Biochemist: What are the two sequences?

Structural biologist: The target is a HEAT repeat domain-containing protein from Actinomycetes: MKPEDQRVILDLVAYPGSAPRGTPEEVLRHFGADDGRALGLELLRGAVAERDGDQVEMALIVTDRFGLSPASLEPLITLCSADWHHAHEGIVSALGALHSPAAVPALQYLADWVPEYLDYDDSRAMGVKAVWALRRTPGPEAEEALRGLLASGSGIVREAAAKGLRSRGVSESEGM

The starting binder is an antibody Fv, numbered sequentially along each chain: VH: EVQLQQSGPELVKPGASVKVSCKASGYSIIRSGLYWVKQNHGESLEWIAYIRIRFVSIFYNQKFQGKATVTLDKSSSTAFMHLNSLTSEDSAVYYCARYIHAFYFWGQGTLVTVSA VL: QAVVTQESALTTSPGETVTLTCRSSTGADEDDENFNWVQEKPDHLFSGLIGVFDVRIPGVPARFSGSLTGDKAVLTITGAQTEDEAIYFCALADRDVYVFGGGTKLTVL

Folding the sequences together gives this model.
């Protein structure tokens, strides 16, 4: 991905008290795109094809701003176990936002895996985030994944899984 | 073992500048987010700046734009905050704090005193 | 910017359960699970307690727990101890950054 493409995407990032440096419309014009969801999918697929880790991160900024196409599930699953990028926490968030039972195996994998670049994090932020994404994913597959994570070697992941199961039990009251 | 070691206290006159350092050990400073935080005399906390990982993106609280400038030295795993045009209102304790998904570790604080 | 509001002071006794609350001026949304709790002990000794998704930071005693109730973040200390006397700050996410509350001074008598 060219540096000017990255700059235009990074200009979408703003914080309270900071004016945004760019607009969603500017991003769409820059890429000649009519639809931001389609742009995000195209950028994810392009990143996979080129094994471009920086483009994965840029694509996730675009999908966060414009939303995810359901077709994004396919490249996100491919990226979840790839070791050539540093965007795994963002992939967890994107997979969770799809609310798709088809994402469950990927989320379960990410919940109990520590990529080398995240080995300094003894709070297991990626693992916890993946468990919470499973908690919010409908269907029995997510519950089975959470039960499997009760056997995690990480006490933090086990505790998060137990909380997630308890939360889903309360959410599934007799009226359903 | 993760530690954030800050530079020592500063006593300066109005109109001067000060540079506070925050050295990370036990991890590379580019692997997680870092906040600069001001603790006011009333013990309240205000975020000053946030350093986002990998692209060296620095975001400022608008209240501190023009007042604070943050830089990062990747090779020494050290962040710096420069405060300019100091007034008595800038007298405070300044912290760096490591953020992943929590304010995990804090530096010991740097007292800045601006006196006439 | 959001304003984050906490009780200014609370008093409890050893063995009691105490709750501290934290509210944003912008109100609650689905991302209110993005809250943090930080403890300040004497001589400006800051340490993290609770991160996002109620995760207790490694080394924090099990008596500390975080939750979200309605539009408030809540820190619960179940069986307070004398060493829990401290100032407790919450931080709530406002978009991509955290805004801190004014802190709650907890006294344990």
């Amino acid at each position: 991905m060219k540096p000017e493409d990255q700059r235009v995407i990074l200009d979408l990032v703003a914080y309270p008290g900071s004016a945004p440096r760019g607009t969603p419309e500017e991003v769409l014009r820059h890429f000649g795109a009519d639809d931001g969801r389609a742009l995000g999918l195209e950028l994810l697929r392009g990143a996979v094809a080129e094994r471009d880790g920086d483009q994965v991160e840029m694509a996730l900024i675009v999908t966060d701003r414009f939303g995810l196409s359901p077709a994004s599930l396919e490249p996100l699953i491919t990226l979840c176990s790839a070791d050539w990028h540093h965007a795994h926490e963002g992939i967890v968030s994107a997979l969770g936002a799809l609310h798709s039972p088809a994402a469950v195996p990927a989320l379960q994998y990410l919940a109990d895996w520590v990529p080398e670049y995240l080995d300094y994090d003894d709070s297991r932020a990626m693992g916890v985030k993946a468990v919470w994404a499973l908690r919010r994913t409908p269907g029995p597959e997510a519950e089975e994944a959470l039960r499997g994570l009760l056997a995690s070697g990480s006490g933090i992941v086990r505790e998060a899984a137990a909380k997630g199961l308890r939360s889903r039990g309360v959410s599934e009251s007799e009226g359903m | 073992e993760v530690q954030l070691q800050q530079s020592g206290p500063e006593l300066v006159k109005p109109g001067a500048s000060v540079k506070v350092s925050c050295k990370a050990s036990g991890y590379s400073i580019i692997r997680s987010g870092l906040y600069w935080v001001k603790q006011n005399h009333g013990e309240s906390l205000e975020w000053i700046a946030y350093i986002r990982i990998r692209f060296v993106s620095i975001f400022y609280n608008q209240k501190f734009q023009g007042k604070a400038t943050v830089t990062l030295d990747k090779s020494s795993s050290t962040a710096f905050m420069h405060l300019n045009s100091l007034t008595s209102e800038d007298s405070a304790v300044y912290y760096c704090a490591r953020y992943i998904h929590a304010f995990y570790f804090w530096g010991q604080g740097t007292l800045v005193t601006v006196s006439a | 910017q959001a304003v984050v509001t906490q009780e200014s002071a609370l008093t409890t006794s050893p063995g009691e359960t105490v709750t501290l609350t934290c509210r944003s001026s912008t109100g609650a949304d689905e991302d209110d699970e993005n809250f943090n709790w930080v403890q300040e002990k004497p001589d400006h000794l800051f340490s993290g307690l609770i991160g996002v998704f109620d995760v207790r930071i490694p080394g924090v005693p099990a008596r500390f727990s975080g939750s979200l109730t309605g539009d408030k973040a809540v820190l619960t200390i179940t069986g307070a101890q004398t060493e829990d006397e401290a100032i407790y700050f919450c931080a709530l996410a406002d978009r991509d950054v955290y805004v801190f509350g004014g802190g709650t001074k907890l006294t344990v008598l």

Biochemist: And the site?

Structural biologist: The Fv covers the target's loops around Tyr15 and Tyr120, plus helices bearing Asp54, Glu57, Trp132 and Glu159. All structures and outcomes here are computed, not measured. Each variant is compared with the reference, the best design so far.

Biochemist: Does VH R54Y/VL F53Y compromise binding?

Structural biologist: Yes, predicted binding weakens. In CDR-H2, VH Arg54 forms salt bridges with the target's Asp54 and Glu57, which tyrosine cannot. In CDR-L2, VL Phe53 lies against the target's Val128, Lys129 and Trp132. The variant has no reliable placement, so its contacts are unknown.

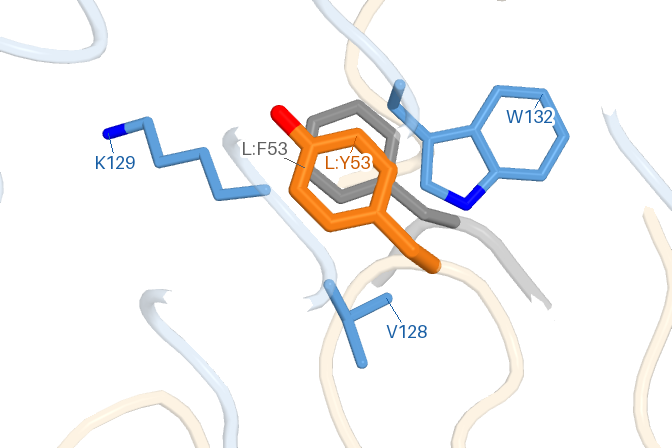
VL F53Y beside Val128, Lys129 and Trp132, with the old side chain gray, the new orange and target residues blue. Only one of the repeated predictions is pictured each time, with dashes for its possible hydrogen bonds; a bond that most other predictions lack is treated as absent in the text.

Biochemist: What happens to affinity with VH R98L/VL V97M?

Structural biologist: Predicted affinity holds steady. In CDR-H3, leucine gives up Arg98's contact with the target's Tyr120, but VH Ser28 gains one, perhaps compensating. In CDR-L3, methionine covers the target's Tyr15 and Pro16 as valine does.

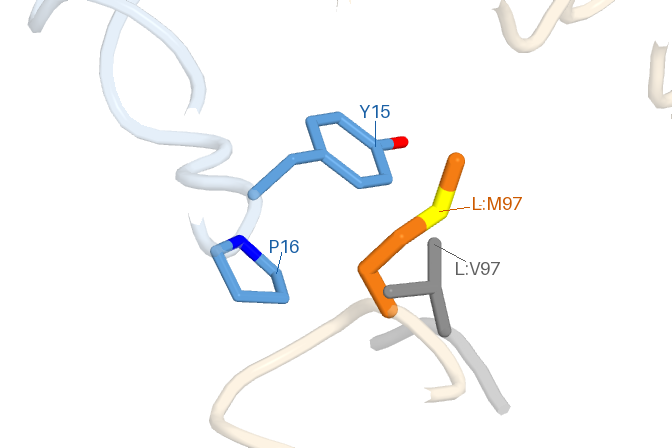
VL V97M with the target's Tyr15 and Pro16.

Biochemist: Could VH R54L/VL F53V boost binding?

Structural biologist: No, predicted binding drops sharply, and no convincing complex emerges. Leucine cannot pair with the target's carboxylates, and valine offers Trp132 much less surface than a ring. Either loss could be responsible.

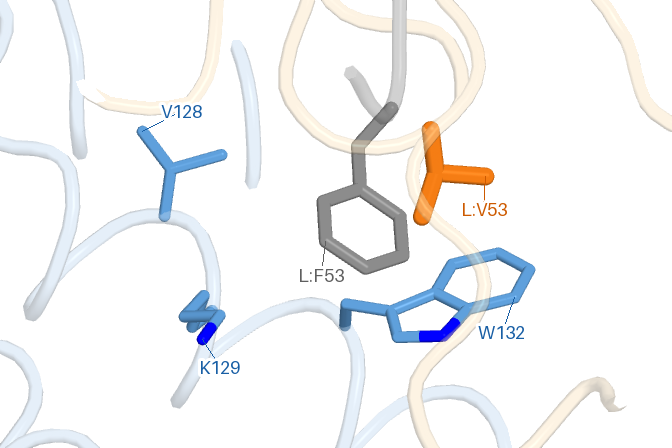
VL F53V with the target's Val128, Lys129 and Trp132.

Biochemist: How does VH Y50Q/I58T rank?

Structural biologist: Level with the reference, as modelled. In CDR-H2, glutamine loses Tyr50's packing against the target's Tyr15, and neither residue at 58 engages the target consistently. VH Arg54's bridge to Asp54 also goes, so these contacts seem dispensable here.

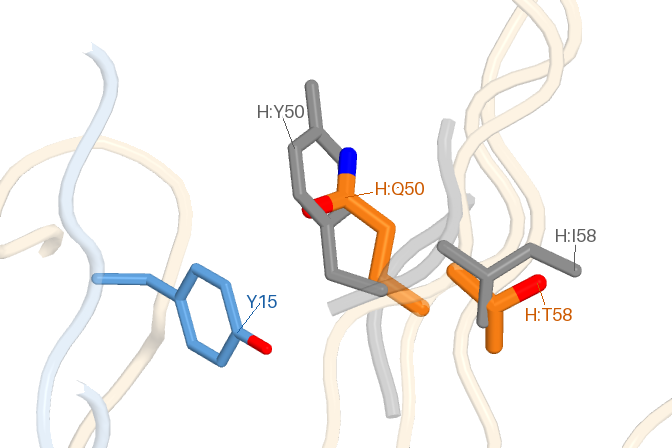
VH Y50Q/I58T with the target's Tyr15.

Biochemist: Does VH R52S weaken binding?

Structural biologist: No, it is predicted to match the reference. This CDR-H2 arginine only grazes the target's Val13, and serine makes no lasting contact. Nearby VH Arg54 and Phe55 lose contacts, while VL Asp31 reaches the target's Arg136, possibly offsetting that.

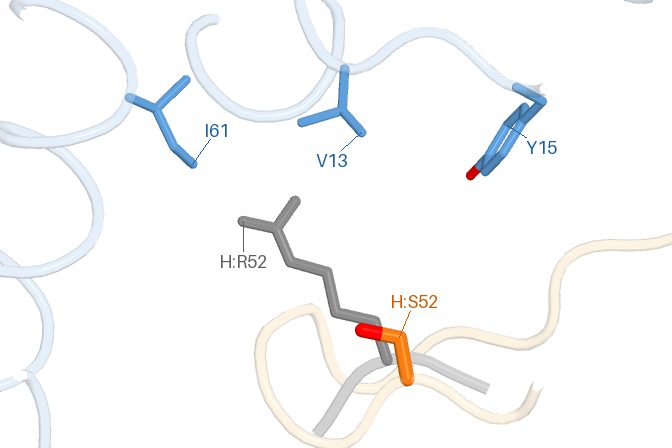
VH R52S with the target's Val13, Tyr15 and Ile61.

Biochemist: How does affinity respond to VL F53Y/D94T?

Structural biologist: Predicted affinity rises, making this the reference. Tyrosine keeps phenylalanine's contacts with Val128, Lys129 and Trp132. In CDR-L3, threonine removes a charge and, like aspartate, only brushes the target's Pro16. VL Asp31 gains contact with Arg136. Neither swap can claim the credit alone, but tyrosine is tolerated here, which casts suspicion on VH R54Y in the first variant.

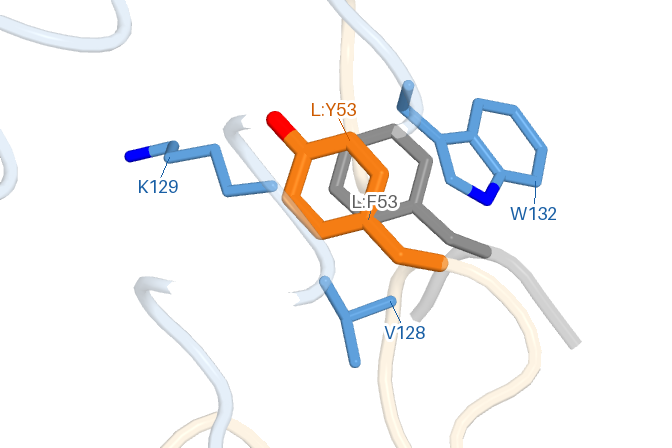
VL F53Y with the target's Val128, Lys129 and Trp132.

Biochemist: Might VL D31W/V55A strengthen binding?

Structural biologist: No, binding is expected to stay level. In CDR-L1, Asp31's salt bridge with the target's Arg136 gives way to tryptophan packing against Val92, Ser93, Lys129, Trp132 and Ala133, perhaps an even trade. In CDR-L2, alanine preserves valine's contact with Val128.

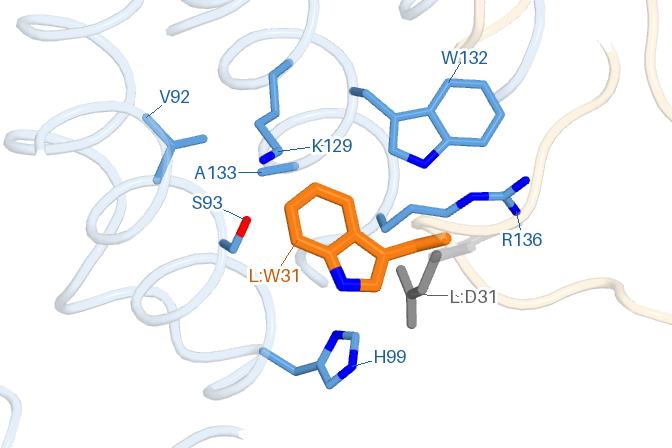
VL D31W with target residues including Lys129, Trp132 and Arg136.

Biochemist: Where does VH R31M/H101Y place?

Structural biologist: Below the reference in the prediction. In CDR-H1, Arg31 bridges to the target's Asp119, lies against Tyr120 and makes a backbone hydrogen bond with it; methionine merely skims Tyr117. In CDR-H3, tyrosine keeps His101's contact with Ala125 but loses its hydrogen bond to Glu89. Both swaps shed polar interactions, so either may contribute.

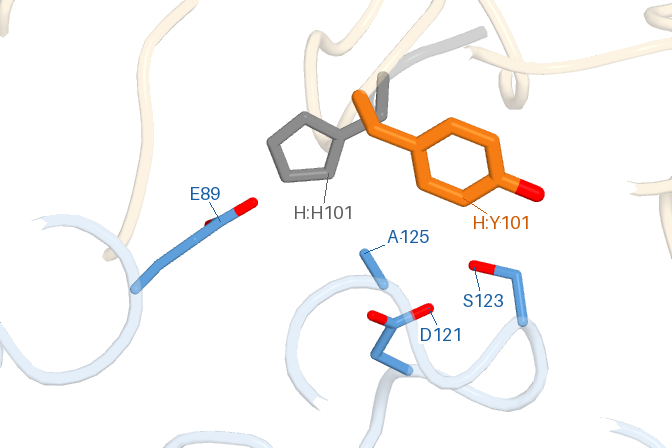
VH H101Y with the target's Glu89, Asp121, Ser123 and Ala125.

Biochemist: Does VL R95K compromise binding?

Structural biologist: No, it's a predicted improvement and becomes the reference. In the previous reference, this CDR-L3 arginine has no stable partner, whereas lysine forms a salt bridge with the target's Asp64. The charge is unchanged, so lysine's geometry may fit better.

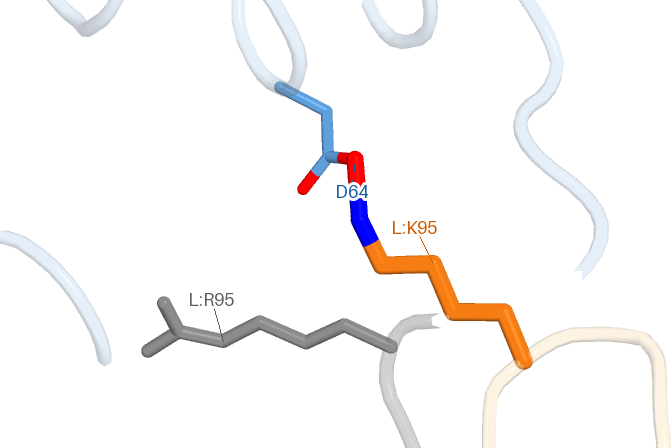
VL R95K with the target's Asp64, the old binder overlaid on the new pose.

Biochemist: What does VL P58Q/T94G do to affinity?

Structural biologist: Predicted affinity falls steeply. In CDR-L2, Pro58 rests on the target's Asp122 and Ser123, and glutamine retains only Asp122. Glycine loses Thr94's light contact with Pro16, and several VH contacts around Tyr15 go too. Removing proline and adding glycine may both loosen the loops.

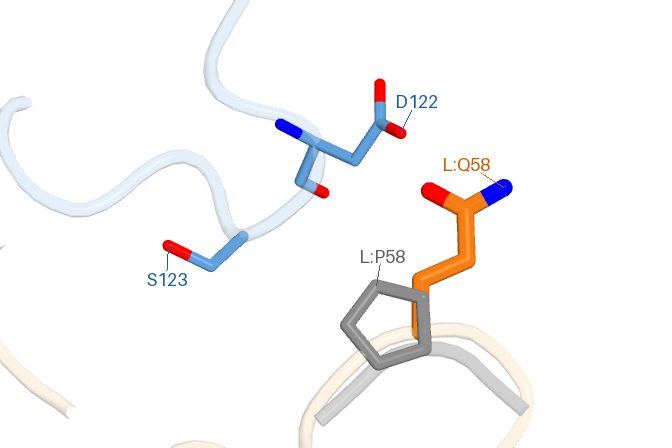
VL P58Q with the target's Asp122 and Ser123.

Biochemist: Could VL D54G/V97L enhance binding?

Structural biologist: No, it is predicted to reduce binding. In CDR-L2, glycine gives up Asp54's packing against the target's Trp132. Leucine only skims Pro16 and Gly17, where valine sits against Pro16. The Fv also shifts, losing VH contacts with Tyr15 and Ser18, so the cost may be spread across the interface.

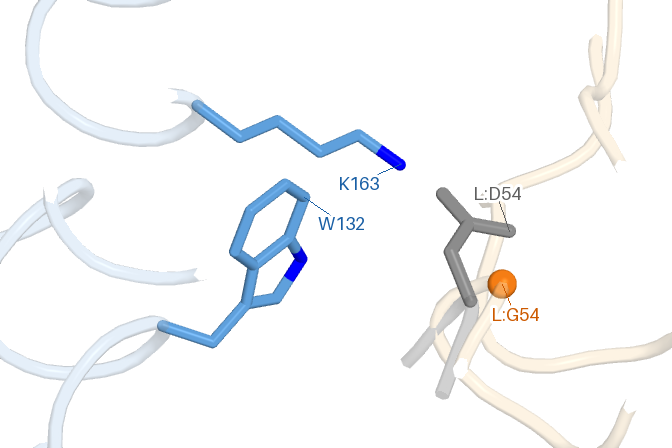
VL D54G with the target's Trp132 and Lys163.

Biochemist: How does VL D96F compare?

Structural biologist: It is predicted to rank below the reference. This CDR-L3 aspartate hardly meets the target's Tyr15, while phenylalanine packs against Val13. However, VH Tyr50 leaves Tyr15, and backbone hydrogen bonds with Gly17 and Arg21 disappear. The bulky ring may disturb the fit along that loop.

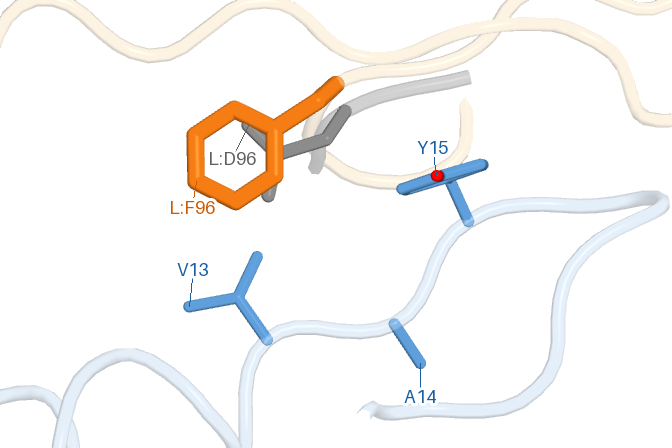
VL D96F with the target's Val13, Ala14 and Tyr15.

Biochemist: Does VH R31G/VL R56K impair binding?

Structural biologist: Yes, in the prediction it does. Glycine loses the Asp119 salt bridge and most of the hold on Tyr120. In CDR-L2, lysine fails to keep Arg56's bridge to the target's Glu159, perhaps for lack of reach. Their separate costs are unknown.

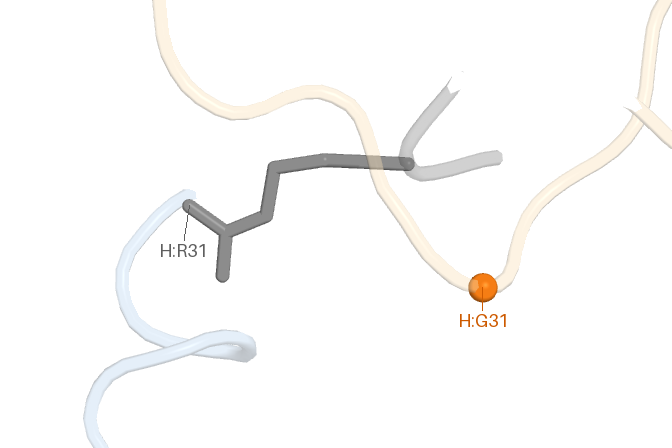
VH R31G, the old binder overlaid on the new pose, with no target residue near enough to draw.

Biochemist: What is the effect of VH F59S/VL Y53S on affinity?

Structural biologist: Predicted affinity plunges, and the Fv cannot be placed reliably. In CDR-H2, Phe59 covers the target's Val13, Tyr15 and Arg21, while VL Tyr53 lies against Lys129 and Trp132. Small, polar serines probably cannot replace that aromatic surface.

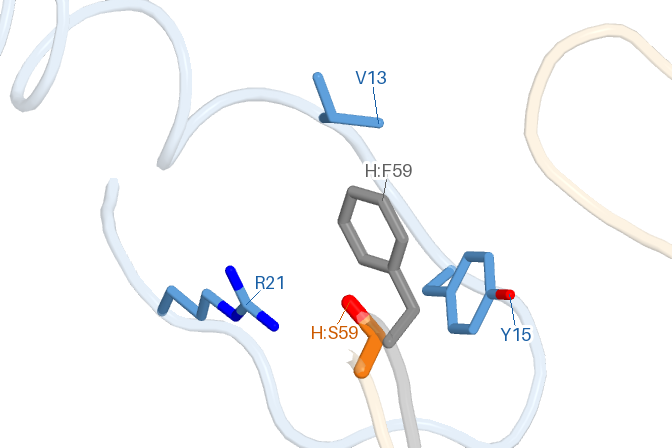
VH F59S with the target's Val13, Tyr15 and Arg21, the variant overlaid on the earlier pose.

Biochemist: Could VH S57L/VL V97S boost binding?

Structural biologist: Yes, it is predicted to, and it becomes the reference. In CDR-H2, Ser57 has no regular partner, while leucine reaches the target's Val13. VL Ser97 only brushes Pro16 and Gly17, giving up valine's packing, and VH Arg54 gains packing against Glu57. The new hydrophobic contact is a plausible cause, though neither swap is tested alone.

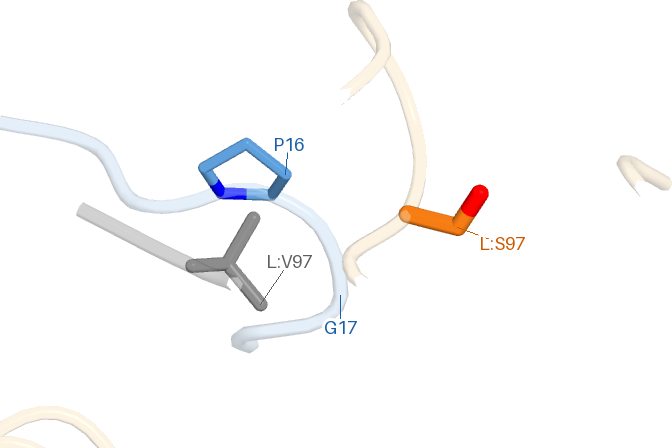
VL V97S with the target's Pro16 and Gly17, the old binder overlaid on the new pose.

Biochemist: How should VH Y35H/R52P be ranked?

Structural biologist: Far below the reference, as modelled. In CDR-H1, histidine keeps Tyr35's hydrogen bond to the target's Tyr15 but loses the packing. Proline drops Arg52's faint contact with Val13, and VH Phe55 leaves the target's Asp54. Serine is tolerated at 52 in the starting design, so the lost ring contact or a backbone constraint from proline is more suspect than the missing arginine.

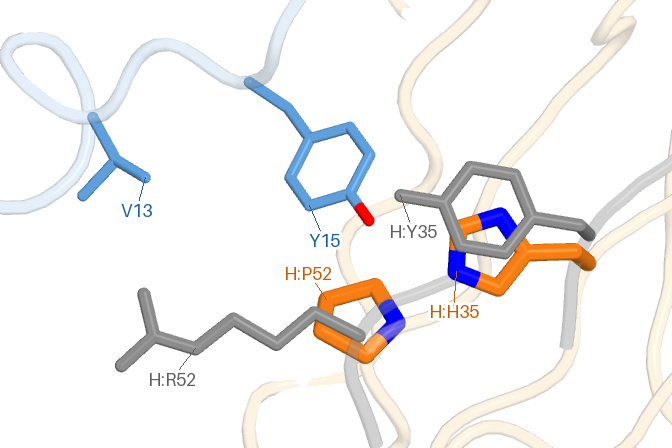
VH Y35H/R52P with the target's Val13 and Tyr15.

Biochemist: Which design comes out best overall?

Structural biologist: The one carrying VH S57L and VL F53Y/D94T/R95K/V97S. It is predicted to bind far better than the start, with a confidently modelled interface: VH: EVQLQQSGPELVKPGASVKVSCKASGYSIIRSGLYWVKQNHGESLEWIAYIRIRFVLIFYNQKFQGKATVTLDKSSSTAFMHLNSLTSEDSAVYYCARYIHAFYFWGQGTLVTVSA VL: QAVVTQESALTTSPGETVTLTCRSSTGADEDDENFNWVQEKPDHLFSGLIGVYDVRIPGVPARFSGSLTGDKAVLTITGAQTEDEAIYFCALATKDSYVFGGGTKLTVL

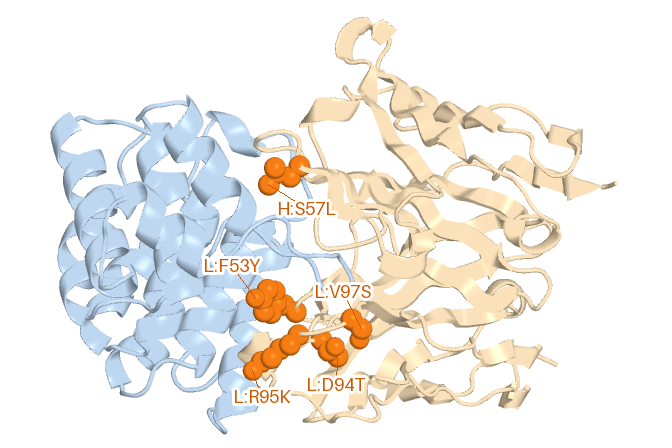
The final complex, target pale blue and binder pale orange, with changed side chains as orange spheres.

Biochemist: So what does this target want from a binder?

Structural biologist: The predictions favor aromatic and hydrophobic cover on two patches. VH Tyr35, Trp47, Leu57 and Phe59 meet the target's loop around Val13 and Tyr15, with Phe55 against Leu10 and Met58. VL Tyr53 covers Val128, Lys129 and Trp132, with Pro58 on Asp122 and Ser123.

They also favor arginines facing the target's acids: VH Arg31 at Asp119, VH Arg54 at Asp54 and Glu57, and VL Arg56 at Glu159. Lysine is preferred at VL 95, although its Asp64 bridge is absent from the final model. VH 50 and 98 and VL 31 and 55 appear more forgiving.

Most evidence comes from paired swaps, but the predictions argue against removing those arginines, shrinking the rings at VH 35, VH 59 or VL 53, putting a bulky ring at VL 96, and adding glycine or proline, or removing proline, in the contact loops.